Student: The target is a limonene-1,2-epoxide hydrolase domain-containing protein from Actinomycetota: MTPLDTVNAFIAAIERNDLDAALTLVSPDCEYDNVPMMKVHGPEAMRGILGPMFARCHEISWPVHRQAAAGNVVFNERTDKFRMDHGWVELPVNGVWEVVDGKITLWRDYFDLQSYLKQFPADNPR

The starting binder is a nanobody, numbered sequentially along its chain: QVQLQESGGGLVQAGGSLRLSCAASGNPYGLFMMGWYRQAPGKEREFVAAIFQGGRTDYADSVKGRFTISRDNAKNTVYLQMNSLKPEDTAVYYCASGWLVYWGQGTQVTVSS

The two are predicted to dock like this:
């Protein structure tokens, strides 16, 4: 698989809400960097960050609008959409990825933090 | 799993101050962001303040300069210092964490004129 194919397979697994399948494409020391928020390393940490959110999602759609690869580095512009109990959350994201030996070693997302924080004004289920 | 417990709410006169606390326990990966939302009767819940791993903070415009969010990582506790309180700040204040999937039960803040 090309680096681009690896990243797109990861996104496809997320869109199926299959975090286990997605994490099989991640290296043991993968840097997961949500630039406005936090940085963690490895699939255990990534599951801890992502799992609770995805468990609350009724639908996940991450359309990629543009993408390119240069060697092991992949860039994509996408919109991360999550249908939750309070409605759709949509977040425009620029991603920078690195893939080595068919495993993602870097996933770095740039996005506007206030756009995310303000999309929770409706009542959340308790 | 993360559990959040708010405290420090109460009744205060306009111009006064309160400090809210939110003690967190459970999965440390769910604590990369902690924050406060509030909901007044008949209104939608609104963002108040957030603090992230590394110490970055963010505030709603309506509270900037009056409220300060801080965190004690050793205690897994977040604080909201609320100064110059106004009747419009009257609400139930909720602590949230993670991708805003963990919520506390809320603490009532009432600001009398």

All structures and outcomes here are computed rather than measured, with the effect of each sequence change inferred from a predicted interface.

The binder's F32, in CDR1, rests against target M37, M38 and I49. Could F32→W give it a tighter hold?

Tutor: No, a far looser hold is predicted. Tryptophan meets the same residues, while binder W99 reaches target F111 and loses its hydrogen bond to the backbone of I49. The larger ring probably crowds this hydrophobic patch.

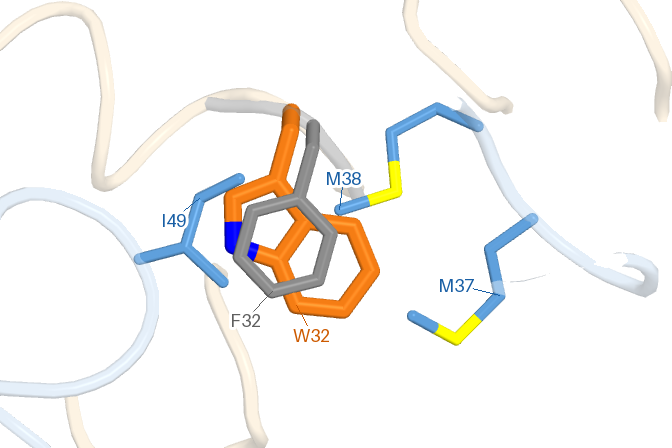
F32→W beside target M37, M38 and I49, with the old side chain gray, the new one orange and the target's residues blue. Each close-up shows one of several predicted models, with close polar atoms joined by dashes; the text goes by what most predictions agree on, which may be fewer bonds.

Student: Binder R56, in CDR2, only grazes target P36 and L113. How does R56→W alter the interaction?

Tutor: The predicted interaction is diminished. Tryptophan does settle against target P36, so the contacts don't explain the loss.

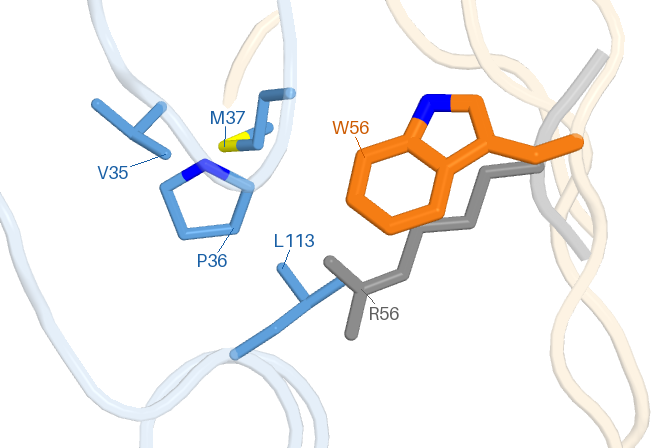
R56→W with target V35, P36, M37 and L113.

Student: Back to binder F32, on target M37, M38 and I49. Hypothetically, would F32→Y make binding worse or better?

Tutor: Much worse, in the model. Tyrosine trades target M37 for V40, while binder W99 loses its contacts with I49 and binder Q53 leaves M38. A hydroxyl may be hard to accommodate among these greasy side chains.

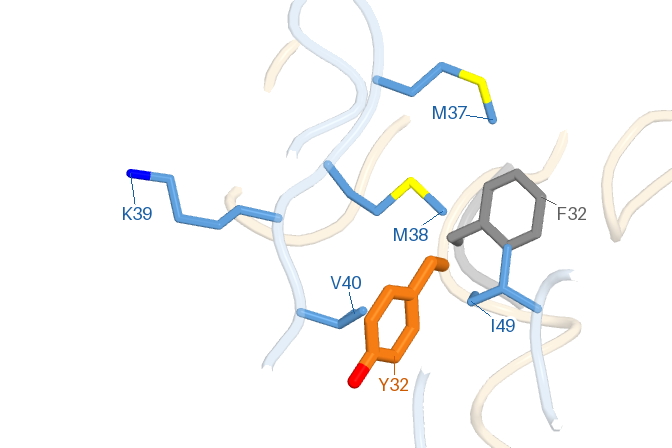
F32→Y with target M37, M38, K39, V40 and I49.

Student: Would the binder do better or worse after F32→Y + R56→L, changing both that ring and the arginine skimming target P36 and L113?

Tutor: Far worse, the prediction says. Tyrosine again shifts from target M37 to V40, and leucine hardly reaches P36. F32→Y does similar damage alone, so it probably accounts for this.

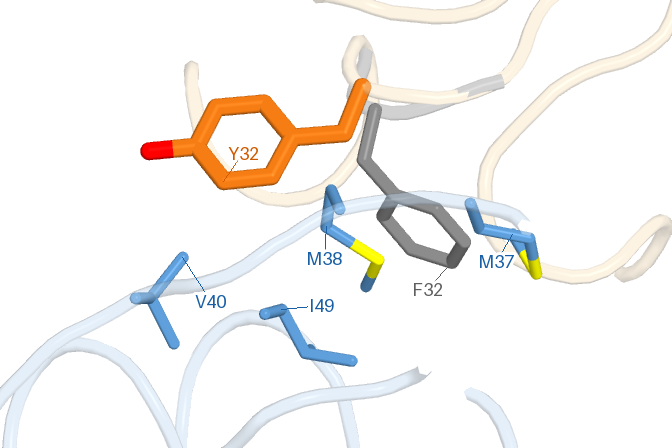
F32→Y with target M37, M38, V40 and I49.

Student: Binder F52, in CDR2, lies against target M37 and L113. Does F52→W weaken or strengthen the grip?

Tutor: It greatly weakens the predicted grip. Tryptophan keeps both partners, but neighbouring binder Q53 loses target M38. The double ring may be too bulky for this spot.

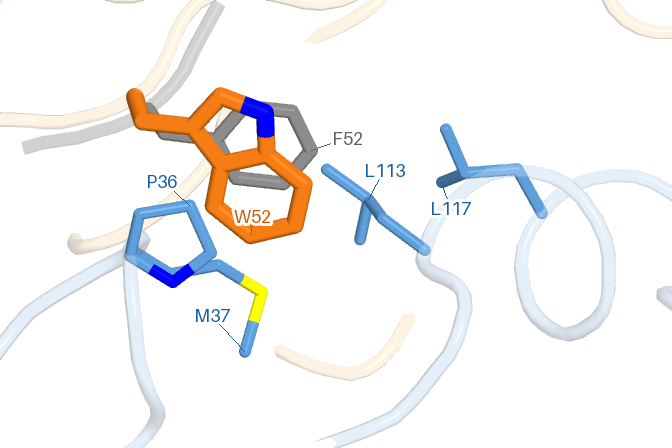
F52→W with target P36, M37, L113 and L117.

Student: Binder Y29, in CDR1, covers E44, A45 and G48 on a target helix. Could Y29→W tighten the hold?

Tutor: No, the modelled hold stays similar. Tryptophan keeps target A45 and G48, gives up E44, and adds V40 and I49. This surface seems to accept either ring, and the starting design remains the reference.

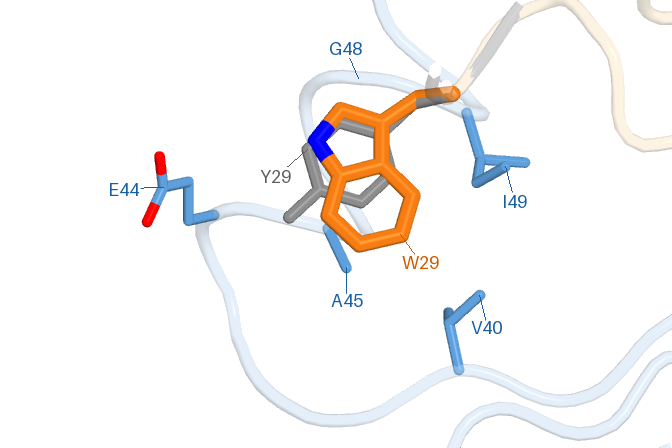
Y29→W with target V40, E44, A45, G48 and I49.

Student: How does Y29→F + Q53→L alter the interaction? Besides that tyrosine on the helix, it replaces a CDR2 glutamine touching target M38.

Tutor: It is diminished in the prediction. Phenylalanine keeps target E44, A45 and G48, but leucine only brushes M38. Either the missing hydroxyl or the loss of glutamine could be responsible, since neither substitution appears alone.

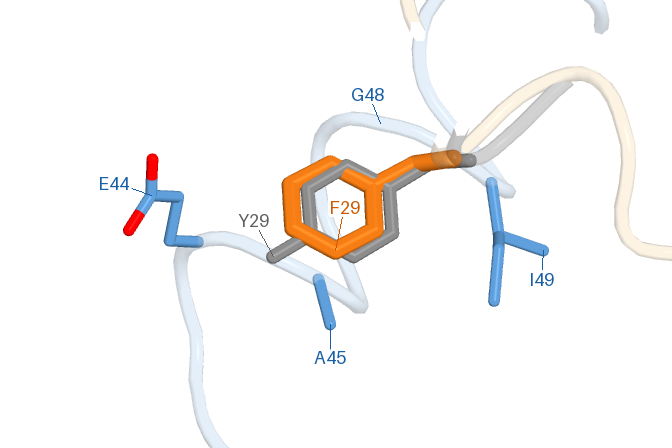
Y29→F with target E44, A45, G48 and I49.

Student: Binder Y59, in CDR2, makes only glancing contact with target Q114. Would Y59→T make binding worse or better?

Tutor: Neither, as modelled. Threonine has no lasting contact with the target, which suggests the ring contributes little.

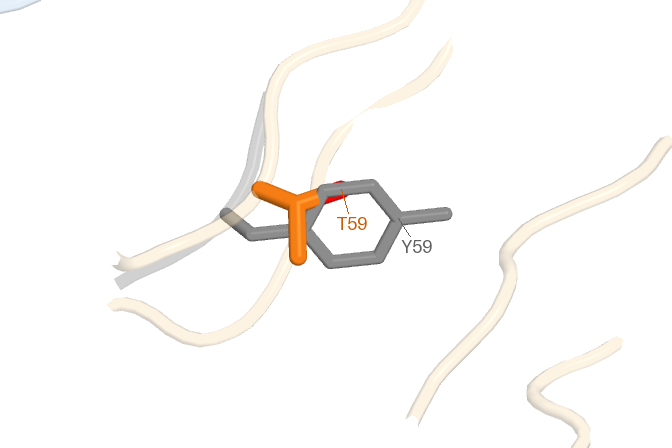
Y59→T, with no target residue close enough to be drawn.

Student: And would it bind better or worse after Y59→A, cutting that same ring near target Q114 down to a methyl?

Tutor: Neither, it is expected to be similar. Alanine also stays clear of the target, reinforcing the idea that this side chain is dispensable for the interface.

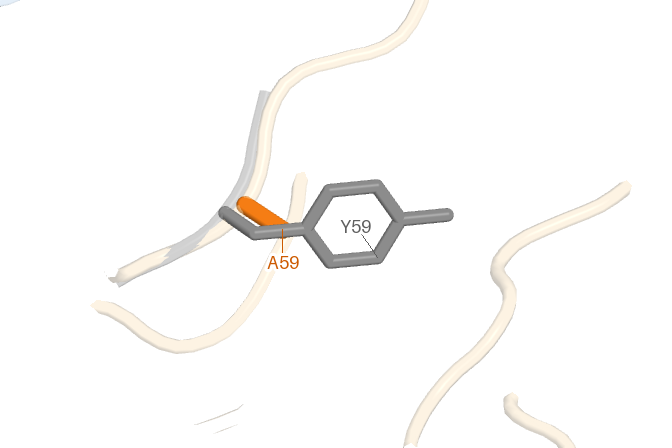
Y59→A, with no target residue near enough to show.

Student: Binder W99, in CDR3, touches target N34, M37, I49, M53 and Y116, and hydrogen bonds to the backbone of I49. Its own backbone bonds to Y116. Does W99→V weaken or strengthen the grip?

Tutor: It weakens the computed grip. Valine retains only target M53 and the backbone bond to Y116. It is hydrophobic, but presumably too short to fill the space the indole occupies.

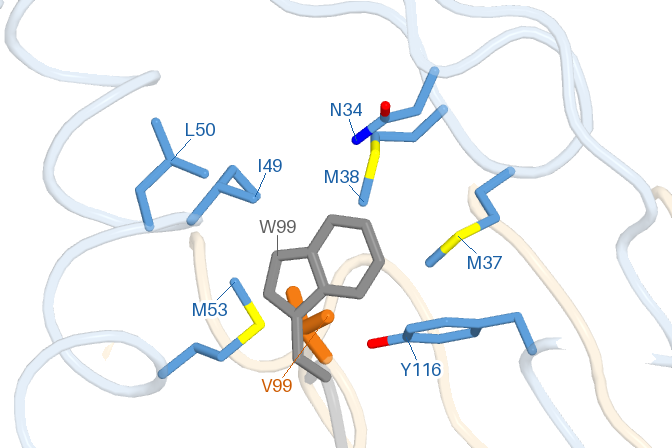
W99→V with target N34, M37, M38, I49, L50, M53 and Y116.

Student: Could F52→Y, at the binder ring lying on target M37 and L113, give a tighter hold?

Tutor: No, the predicted hold is about the same. Tyrosine keeps both contacts, so a hydroxyl seems tolerable here. Binder W99 loses its bond to target I49, which suggests that this loss alone doesn't explain the results at position 32.

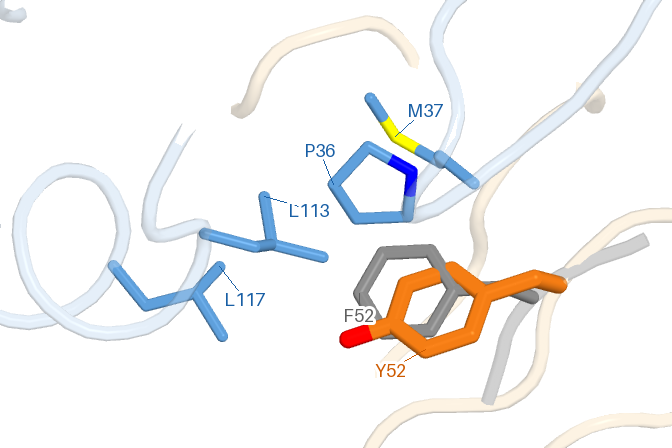
F52→Y with target P36, M37, L113 and L117.

Student: How does F52→L, at that same contact with target M37 and L113, alter the interaction?

Tutor: The predicted interaction is enhanced, and this variant becomes the reference. Leucine keeps both partners. Binder M33 now meets target L113 and L117, and binder R45 bonds to the backbone of F120, although the Q53 contact and W99's bond to target I49 are lost. A smaller hydrophobic side chain may let its neighbours settle closer, which fits the cost of tryptophan here.

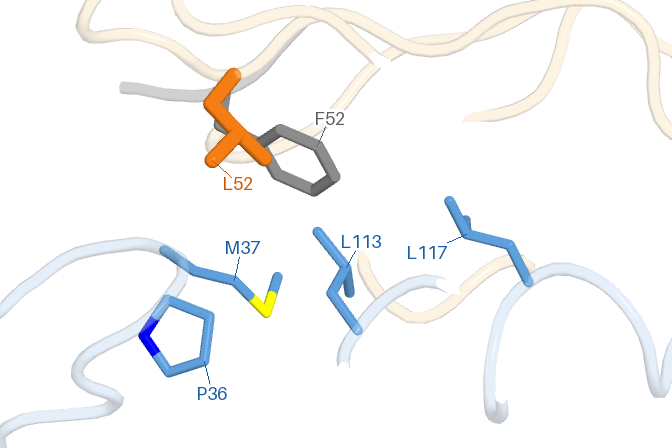
F52→L with target P36, M37, L113 and L117.

Student: In this reference, binder D58 in CDR2 skims target L113, Q114 and L117, while binder L100 in CDR3 rests on Y116, L117 and F120. Would D58→T + L100→P make binding worse or better?

Tutor: Better, by prediction, so both join L52 in the reference. Threonine hydrogen bonds to target Q114, and proline keeps only F120. Binder W99 regains its bond to target I49 and adds M38 and L50, though a few contacts elsewhere lapse. Proline may stiffen CDR3 in a shape that seats the tryptophan, but the two substitutions can't be credited separately.

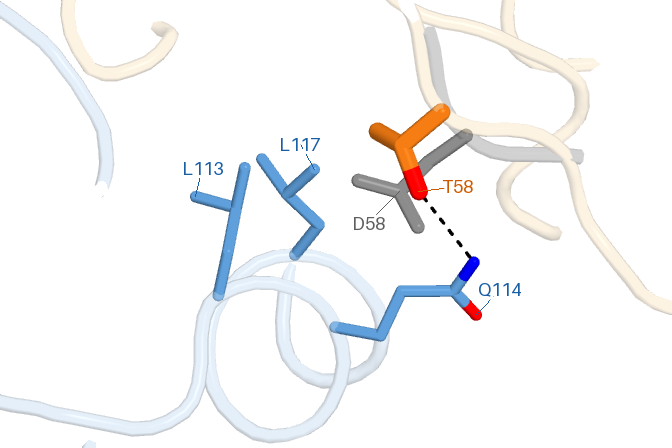
D58→T with target L113, Q114 and L117.

Student: Binder G30, in CDR1, has no persistent target contact, and binder L52 now touches just M37. Would it bind better or worse after G30→D + L52→F?

Tutor: Neither, the prediction is similar. Aspartate grazes target G48 and P52, and phenylalanine reaches M37 and L113, while binder M33 loses M37. The aspartate could be offsetting a cost of the ring, or leucine may matter less in this background. The reference stays.

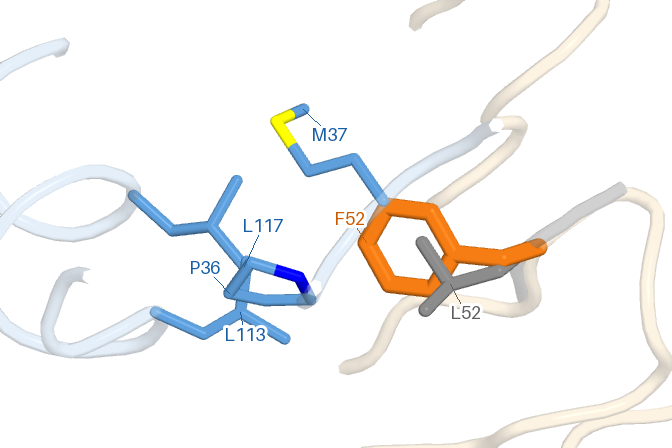
L52→F with target P36, M37, L113 and L117.

Student: Binder M33, in CDR1, bridges target M37 and L117, and binder L52 also touches M37. Does M33→Y + L52→F weaken or strengthen the grip?

Tutor: It weakens it, in the model. Tyrosine keeps only target L117, while phenylalanine meets M37 and L113. Two rings may crowd a space that suits flexible methionine and compact leucine, though the tyrosine's own share is uncertain.

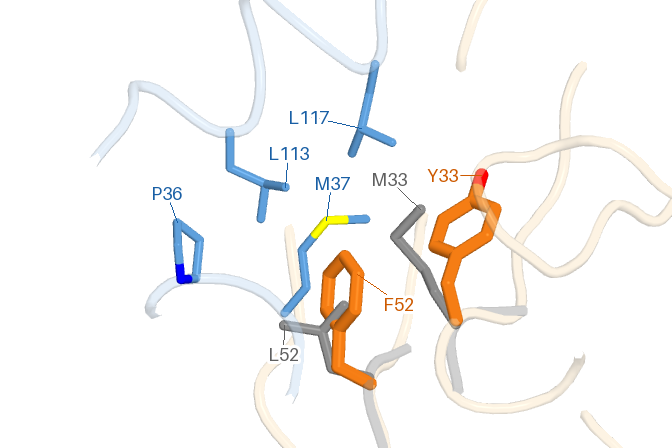
M33→Y + L52→F with target P36, M37, L113 and L117.

Student: Binder V101, in CDR3, sits against P52, M53 and R56 of the target. Could V101→A tighten the hold?

Tutor: No, a looser hold is expected. Alanine reaches only target P52. Valine's branches apparently supply useful packing against the other two.

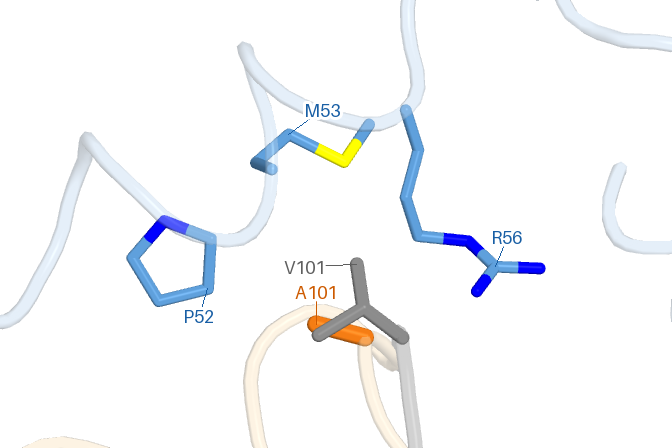
V101→A with target P52, M53 and R56.

Student: Next along CDR3, binder Y102 lightly touches target P52 and R56. How does Y102→F alter the interaction?

Tutor: It leaves the predicted interaction essentially unaltered. Phenylalanine lies against target P52, and the hydroxyl seems to matter little. The reference keeps tyrosine.

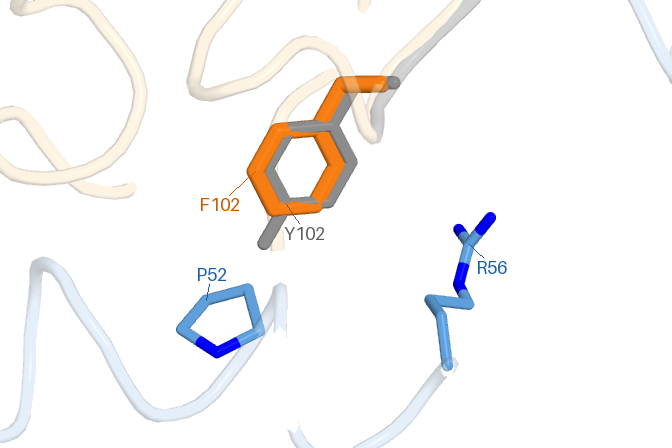
Y102→F with target P52 and R56.

Student: In the current reference, binder F32 contacts target M38 and I49. Would F32→Y make binding worse or better here?

Tutor: Worse, according to the model. Tyrosine keeps both and adds target V40, and binder W99 gains packing on Y116. Extra contacts evidently don't guarantee a gain, and the likely problem is again a polar tip in a snug hydrophobic site.

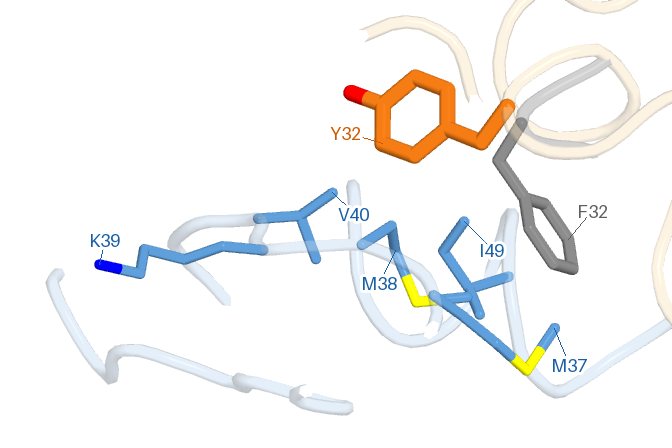
F32→Y with target M37, M38, K39, V40 and I49.

Student: Binder R56 brushes target V35 and P36. Binder W99 nestles among M37, M38, I49, L50 and M53, with hydrogen bonds to I49 and Y116. Would it bind better or worse after R56→I + W99→N?

Tutor: Much worse, the prediction indicates. Isoleucine makes no stable contact, and asparagine keeps just target M53 and the backbone bond to Y116. Emptying the hydrophobic pocket is the likelier cause, given W99→V, but losing the arginine may contribute.

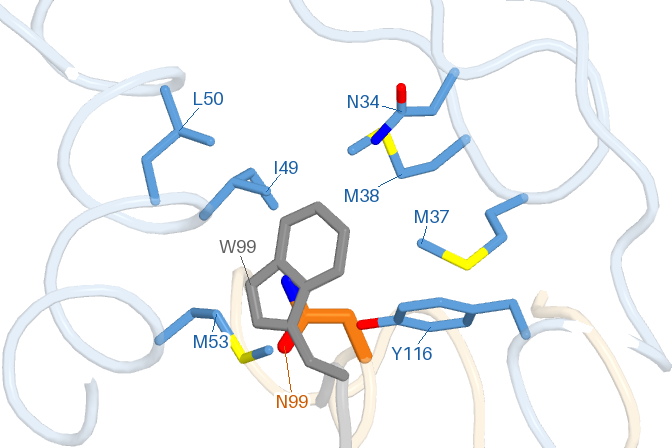
W99→N with target N34, M37, M38, I49, L50, M53 and Y116.

Student: Which design comes out best overall?

Tutor: The one carrying F52→L + D58→T + L100→P, predicted to bind far better than the start, with a confidently modelled interface: QVQLQESGGGLVQAGGSLRLSCAASGNPYGLFMMGWYRQAPGKEREFVAAILQGGRTTYADSVKGRFTISRDNAKNTVYLQMNSLKPEDTAVYYCASGWPVYWGQGTQVTVSS

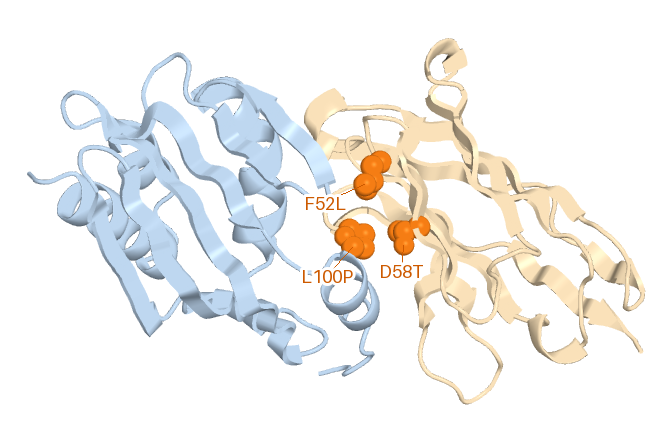
The whole final complex, with the target pale blue, the binder pale orange and the side chains that differ from the start as orange spheres.

Student: What does this target want from a binder?

Tutor: The predictions favor well-fitted hydrophobic side chains. At the centre, binder W99 fills the space among target M37, M38, I49, L50 and M53 and hydrogen bonds to the backbone of I49. Around it, they favor phenylalanine at binder position 32 against target M38 and I49, valine at 101 against target P52, M53 and R56, and compact leucine at 52 against target M37, with binder M33 alongside.

Binder T58 and P100 are favored as a pair, one bonding to target Q114 and the other resting on F120. The binder's framework residues Y37, R45, F47 and W103 cover the target's stretch from Q114 to P121, though no variant probes them. The side chain at binder position 59 seems free to vary, and positions 29 and 102 each accept another ring without gain.

The predictions argue against shrinking binder W99 or V101, against tyrosine or tryptophan at 32, against tryptophan at 52 or 56, and against rings at both 33 and 52 together.